Student: The target is a glutaredoxin domain-containing protein, with this sequence: MNKTPIVFSMEGCPHCDNLKKQLKERKIDFIEKDVDKKENEVLYESFSKKVDSTYLPAVLIGKKAFIAEKSYKTIDQAVDIIESYLQELSHRENR

The starting minibinder is: DPDPDAAVVLEFRAPTRDGDVLEGWVIDESGDRDEALREARELARWFADFVNPNADAAITIRVRASSN

This is the structural model for those sequences.
Amino acid sequence: MNKTPIVFSMEGCPHCDNLKKQLKERKIDFIEKDVDKKENEVLYESFSKKVDSTYLPAVLIGKKAFIAEKSYKTIDQAVDIIESYLQELSHRENR
Amino acid sequence: DPDPDAAVVLEFRAPTRDGDVLEGWVIDESGDRDEALREARELARWFADFVNPNADAAITIRVRASSN
């Protein structure tokens, strides 16, 4: 049911930090998965192979992926995309 | 039990007014390719309308990795 965004990130990633900050400012819940942590290693390698990209930050909402440099060029744009898509999903599910 | 080799990965592209192409992905590990295609078409239409609301630009959907 819940389509909580998963944000793939790493330490020392300014764009990742900016995305997380802006999502928090808009009060958008998300799950952070640090790609350098052991518990996320298999998931991220599988994800990055499927989308053929290791650019960060990357956002997964349900089965849909949005990748830095491919789906958005700026973090402002990324946050707008995420917020608007979540609103679209909520509108379709909410009666 | 997801099967990574059976996952459907659909890449869609939506052109912007400036001629750039923005991309998105649908990753379906269930193996239900018809459902994944429906979701990809729905997302691609939404994405195109969102990033370029005044254009009737065609959207390309490509199947990658796990369907071939």

Tutor: Every structure and every change in binding here comes from a computational model, and none is measured.

Student: The first round makes Glu23His and Ser66Val in the binder. Which binds more strongly, the variant or our starting baseline?

Tutor: The baseline, by a wide predicted margin. The binder's Glu23, on strand 2, rests against target Lys70 and makes backbone hydrogen bonds with it and target Ser71, while the binder's Ser66 has no stable contact. The variant cannot be placed reliably on the target, and this round alone cannot separate the two mutations.

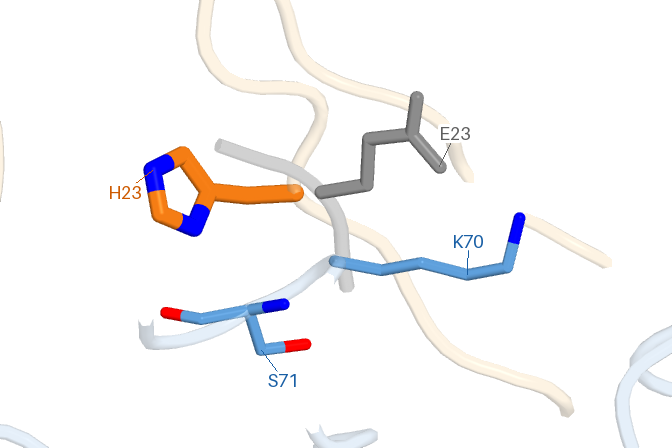
Glu23His overlaid on the baseline pose, with the old side chain gray, the new one orange, and target Lys70 and Ser71 blue. In every panel, a dashed line is a polar contact in that particular model; the discussion ignores those that don't recur across predictions.

Student: Does Glu39Arg impair binding?

Tutor: Yes, predicted binding is severely impaired. Glu39, on the binder's first helix, forms salt bridges with target Lys63 and Lys64. No dependable complex emerges with arginine, plausibly because it brings a positive charge to two lysines.

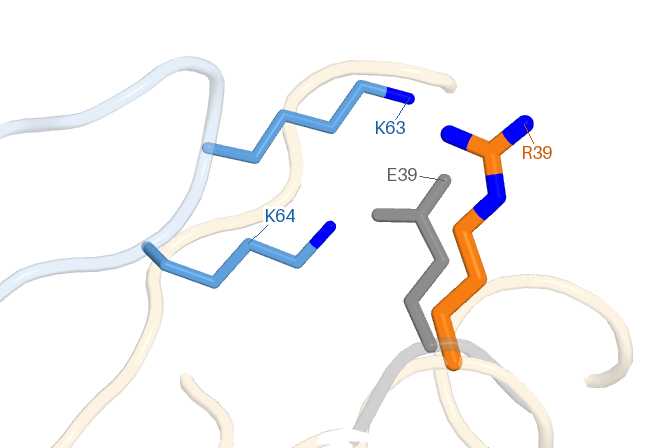
Glu39Arg overlaid on the baseline pose, with target Lys63 and Lys64.

Student: Pick the word for binding with Glu29Lys: stronger or weaker?

Tutor: Much weaker, the model predicts. Glu29 sits in a binder loop and pairs with target Lys50. Reversing its charge probably turns attraction into repulsion, and the variant has no convincing binding mode.

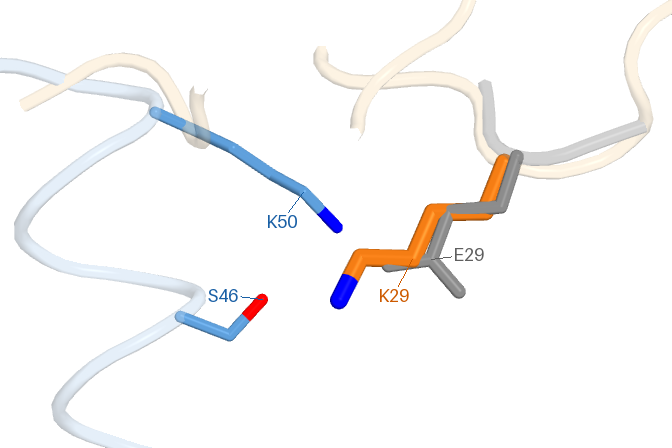
Glu29Lys overlaid on the baseline pose, with target Ser46 and Lys50.

Student: Is Leu22Ile with Glu39Leu predicted to improve on the baseline?

Tutor: No, it is a large step backward, with no trustworthy placement. The binder's Leu22, on strand 2, normally lies against target Ser71. Leucine at 39 cannot make the glutamate's salt bridges, a likely cost, though Leu22Ile may contribute too.

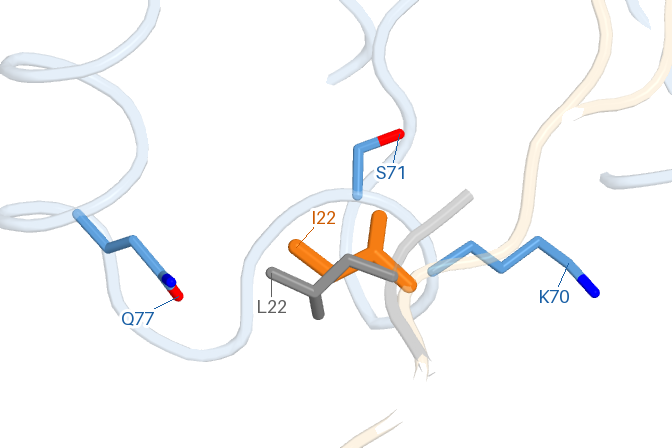
Leu22Ile overlaid on the baseline pose, with target Lys70, Ser71 and Gln77.

Student: Is Trp46Leu worth synthesizing if I want tighter binding?

Tutor: No, it is expected to bind worse. Trp46, on the binder's first helix, covers Ile81, Ser84, Tyr85 and Glu88 of a target helix. Leucine is probably too small to span that surface, although its own contacts are uncertain.

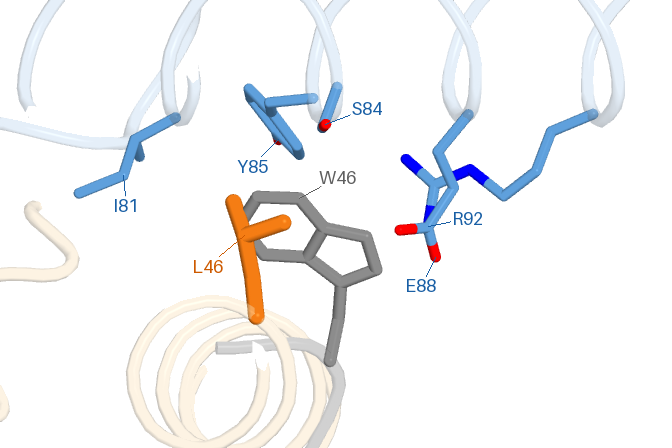
Trp46Leu with target Ile81, Ser84, Tyr85, Glu88 and Arg92.

Student: Do Ser66Val and Ser67Ala make this a better binder?

Tutor: Yes, in the prediction they do, and both enter the baseline. Neither serine, on the binder's third strand, holds a steady contact. Val66 now nestles against target Lys49 and Lys50, whose long hydrocarbon stems can suit a nonpolar neighbor, while Ala67 stays unengaged. Elsewhere, binder Ala7 gains contact with target Lys50, and binder Trp46 loses target Ile81. The valine's packing is a possible explanation, but neither mutation is tested alone.

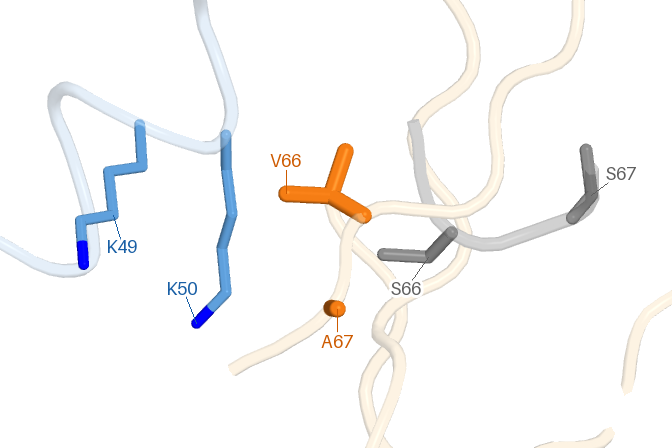
Ser66Val and Ser67Ala with target Lys49 and Lys50.

Student: Rank Leu43Phe against this new baseline: which binds more strongly?

Tutor: The variant appears far stronger in the model and becomes the baseline. On the binder's first helix, phenylalanine meets the same target residues as leucine: Lys64, Phe66 and Tyr85. Its larger ring presumably fills the space beside those aromatic side chains better. Binder Trp46 also regains target Ile81.

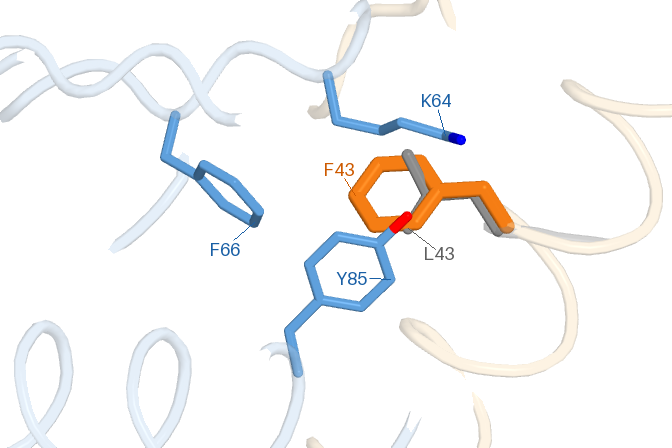
Leu43Phe with target Lys64, Phe66 and Tyr85.

Student: Do Ala6Glu and Arg17Pro impair binding?

Tutor: No, they improve predicted binding, and both are carried forward. Binder position 6 is on strand 1 and position 17 is in a loop. Neither has a lasting contact with the target before or after, so the contacts do not explain the gain.

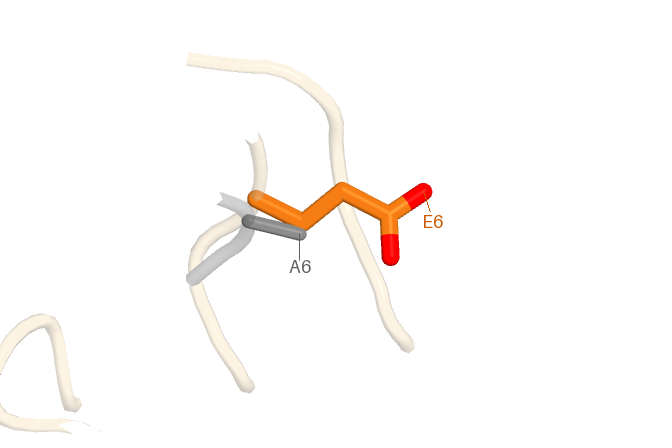
Ala6Glu, with no target residue near enough to draw.

Student: Stronger or weaker with Gly24Leu and Glu29Arg?

Tutor: Weaker, as modelled. Gly24, on binder strand 2, only grazes target Ala65 and Ser71, whereas leucine reaches target Phe66. However, binder Trp25 loses its packing against target Ala65, and binder Phe47 loses target Phe66, which suggests crowding. Meanwhile, Arg29 replaces the salt bridge to target Lys50 with a like charge nearby. Either mutation could be responsible.

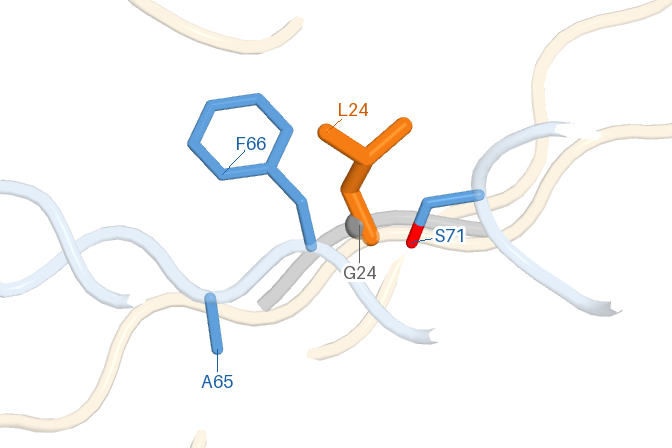
Gly24Leu with target Ala65, Phe66 and Ser71.

Student: Is Glu23Asp predicted to be an improvement?

Tutor: No, it is roughly equal, so the baseline keeps glutamate. Aspartate preserves the packing against target Lys70 and the backbone hydrogen bonds with target Lys70 and Ser71. Bonding through the main chain probably makes a shorter acidic side chain easy to accept.

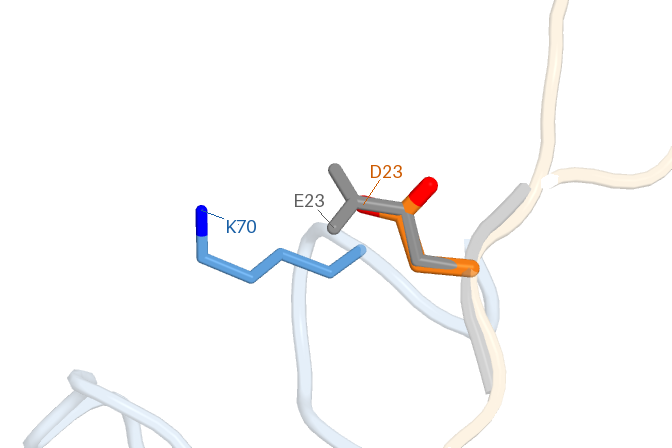
Glu23Asp with target Lys70.

Student: For tighter binding, is Val26Gln with Phe43Lys worth making?

Tutor: No, it is predicted to bind far worse. In the baseline, Val26 on strand 2 touches target Lys64, and Phe43 sits against target Lys64, Phe66 and Tyr85. The variant's position is unresolved, but both mutations put polar groups where nonpolar ones pack, and burying a lysine beside another is likely costly.

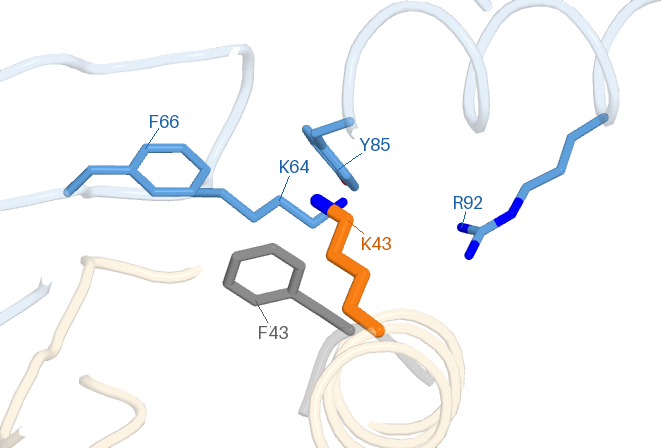
Phe43Lys overlaid on the baseline pose, with target Lys64, Phe66, Tyr85 and Arg92.

Student: Does Ala67Asp make a better binder?

Tutor: No, computed binding is about the same, and alanine stays. Both residues merely brush target Lys49 from the binder's third strand. Despite the opposite charges, no salt bridge appears.

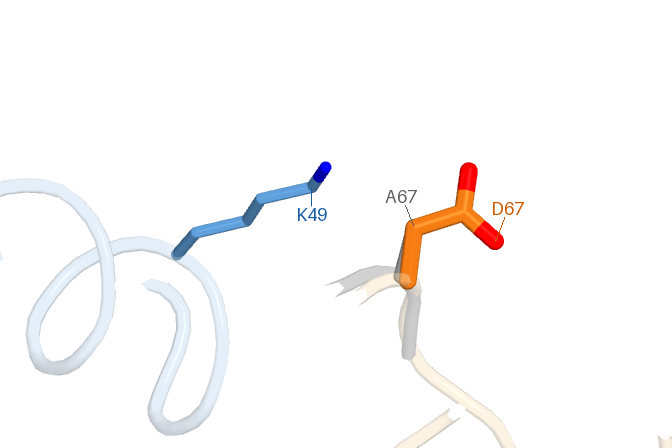
Ala67Asp with target Lys49.

Student: Which binds more strongly, Ile27Leu with Glu39Gly or the baseline?

Tutor: The baseline, according to the prediction. On binder strand 2, Leu27 keeps isoleucine's backbone hydrogen bond with target Lys63 and its packing against target Phe47 and Lys50, and adds target Val51 and Ala65. Gly39, however, gives up the salt bridge to target Lys63. Binder Trp25 also stops packing against target Ala65, and binder Asn68 loses a hydrogen bond to target Lys50. The losses seem to outweigh the added packing, and glycine may also loosen the helix.

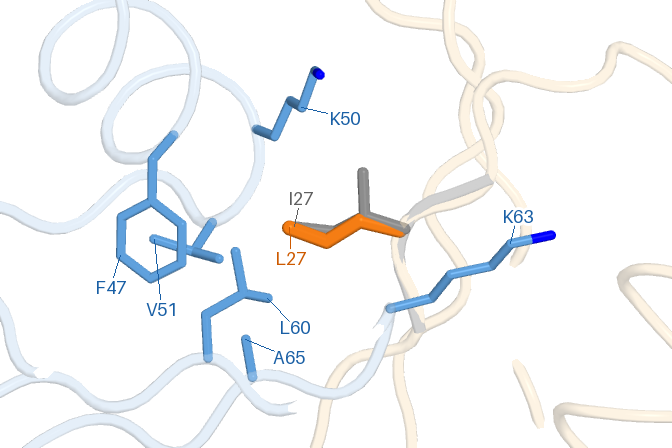
Ile27Leu with target Phe47, Lys50, Val51, Leu60, Lys63 and Ala65.

Student: Do Glu39Trp and Ala67Trp impair binding?

Tutor: Yes, modelled binding falls sharply. Trp39 forfeits the salt bridge to target Lys63 and only skims target Arg92. Trp67 makes a backbone hydrogen bond to target Lys49, which alanine hardly reaches, but that apparently cannot compensate.

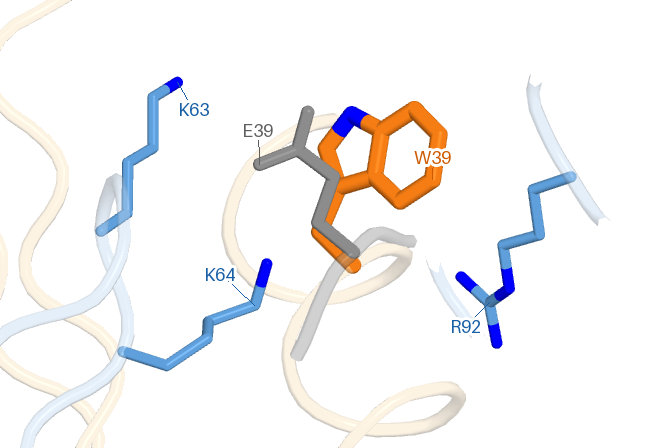
Glu39Trp with target Lys63, Lys64 and Arg92.

Student: Which word fits Val26Ile with Glu29Thr: stronger or weaker?

Tutor: Far weaker in the prediction, with no reliable docked arrangement. Isoleucine adds bulk where binder Val26 meets target Lys64, and threonine lacks the charge that pairs binder Glu29 with target Lys50. Losing that salt bridge would fit the other rounds at position 29, though Val26Ile may share the blame.

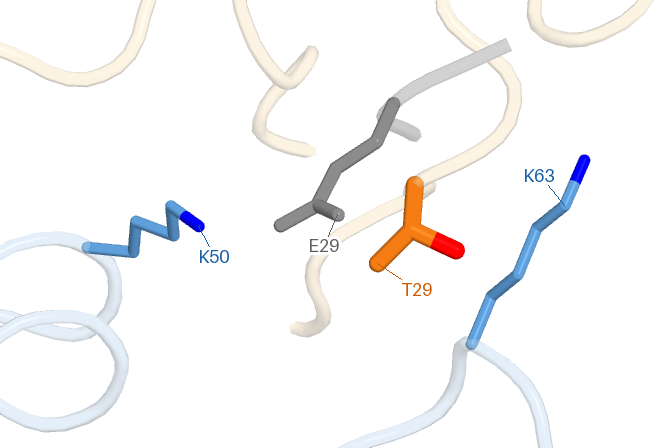
Glu29Thr overlaid on the baseline pose, with target Lys50 and Lys63.

Student: Is Leu22Tyr with Phe50Leu a predicted improvement on the baseline?

Tutor: No, it is a big step backward. Binder Leu22 touches target Ser71 and Lys73, and tyrosine keeps only Lys73. Phe50, on the binder's first helix, lies across target Asp80, Ile81 and Ser84, and leucine no longer reaches Asp80. Binder Glu42 also loses its packing against target Arg92. A poorer fit at either mutated site could account for the drop.

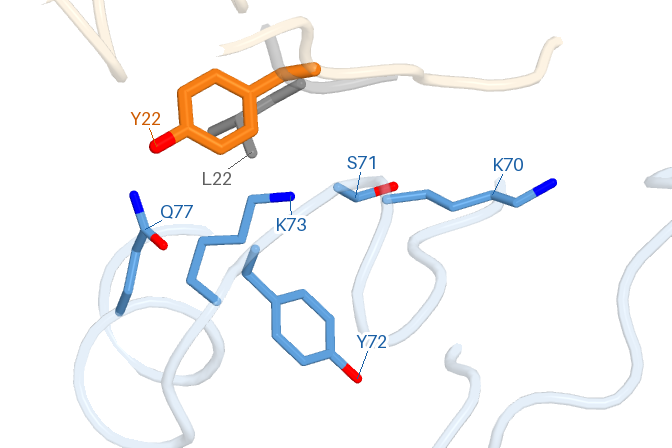
Leu22Tyr with target Lys70, Ser71, Tyr72, Lys73 and Gln77.

Student: Which design is best overall?

Tutor: The one carrying Ala6Glu, Arg17Pro, Leu43Phe, Ser66Val and Ser67Ala. It is predicted to bind far better than the start, with a confidently modelled interface.

Its sequence is: DPDPDEAVVLEFRAPTPDGDVLEGWVIDESGDRDEALREAREFARWFADFVNPNADAAITIRVRAVAN

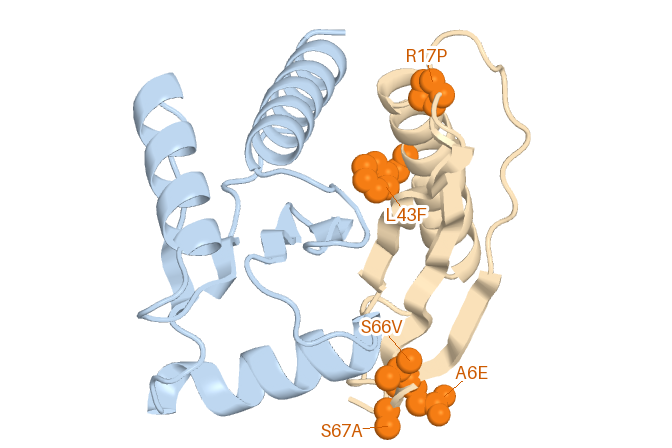
The final complex, with the target pale blue, the binder pale orange and the side chains that differ from the start as orange spheres.

Student: What does this target want from a binder?

Tutor: The predictions favor a strand anchored through its backbone alongside a helix rich in aromatic residues. On the strand, binder Glu23, Trp25 and Ile27 hydrogen-bond with the backbone of target Lys70, Ala65 and Lys63, respectively, and position 23 accepts either acidic residue. Nonpolar Leu22 and Val26 of the binder add packing.

On the helix, binder Phe43, Trp46, Phe47 and Phe50 cover the surface around target Phe66, Ile81 and Tyr85. Single mutations favor the aromatic ring over leucine at both 43 and 46, while the evidence at 50 comes only from a pair.

The predictions also favor glutamate at binder positions 29 and 39, facing target Lys50 and Lys63, since every variant that replaces either fares worse. Binder Glu42 adds a salt bridge to target Arg92, and Val66 offers a small nonpolar group to target Lys49 and Lys50. Val66 with Ala67, and Glu6 with Pro17, are supported only as pairs.

The clearest things to avoid, by these predictions, are positive charge at binder positions 29 and 39 and shrinking the rings at 43 and 46 to leucine. Paired mutations add more tentative warnings against bulk at 24 and polar side chains at 26 and 43.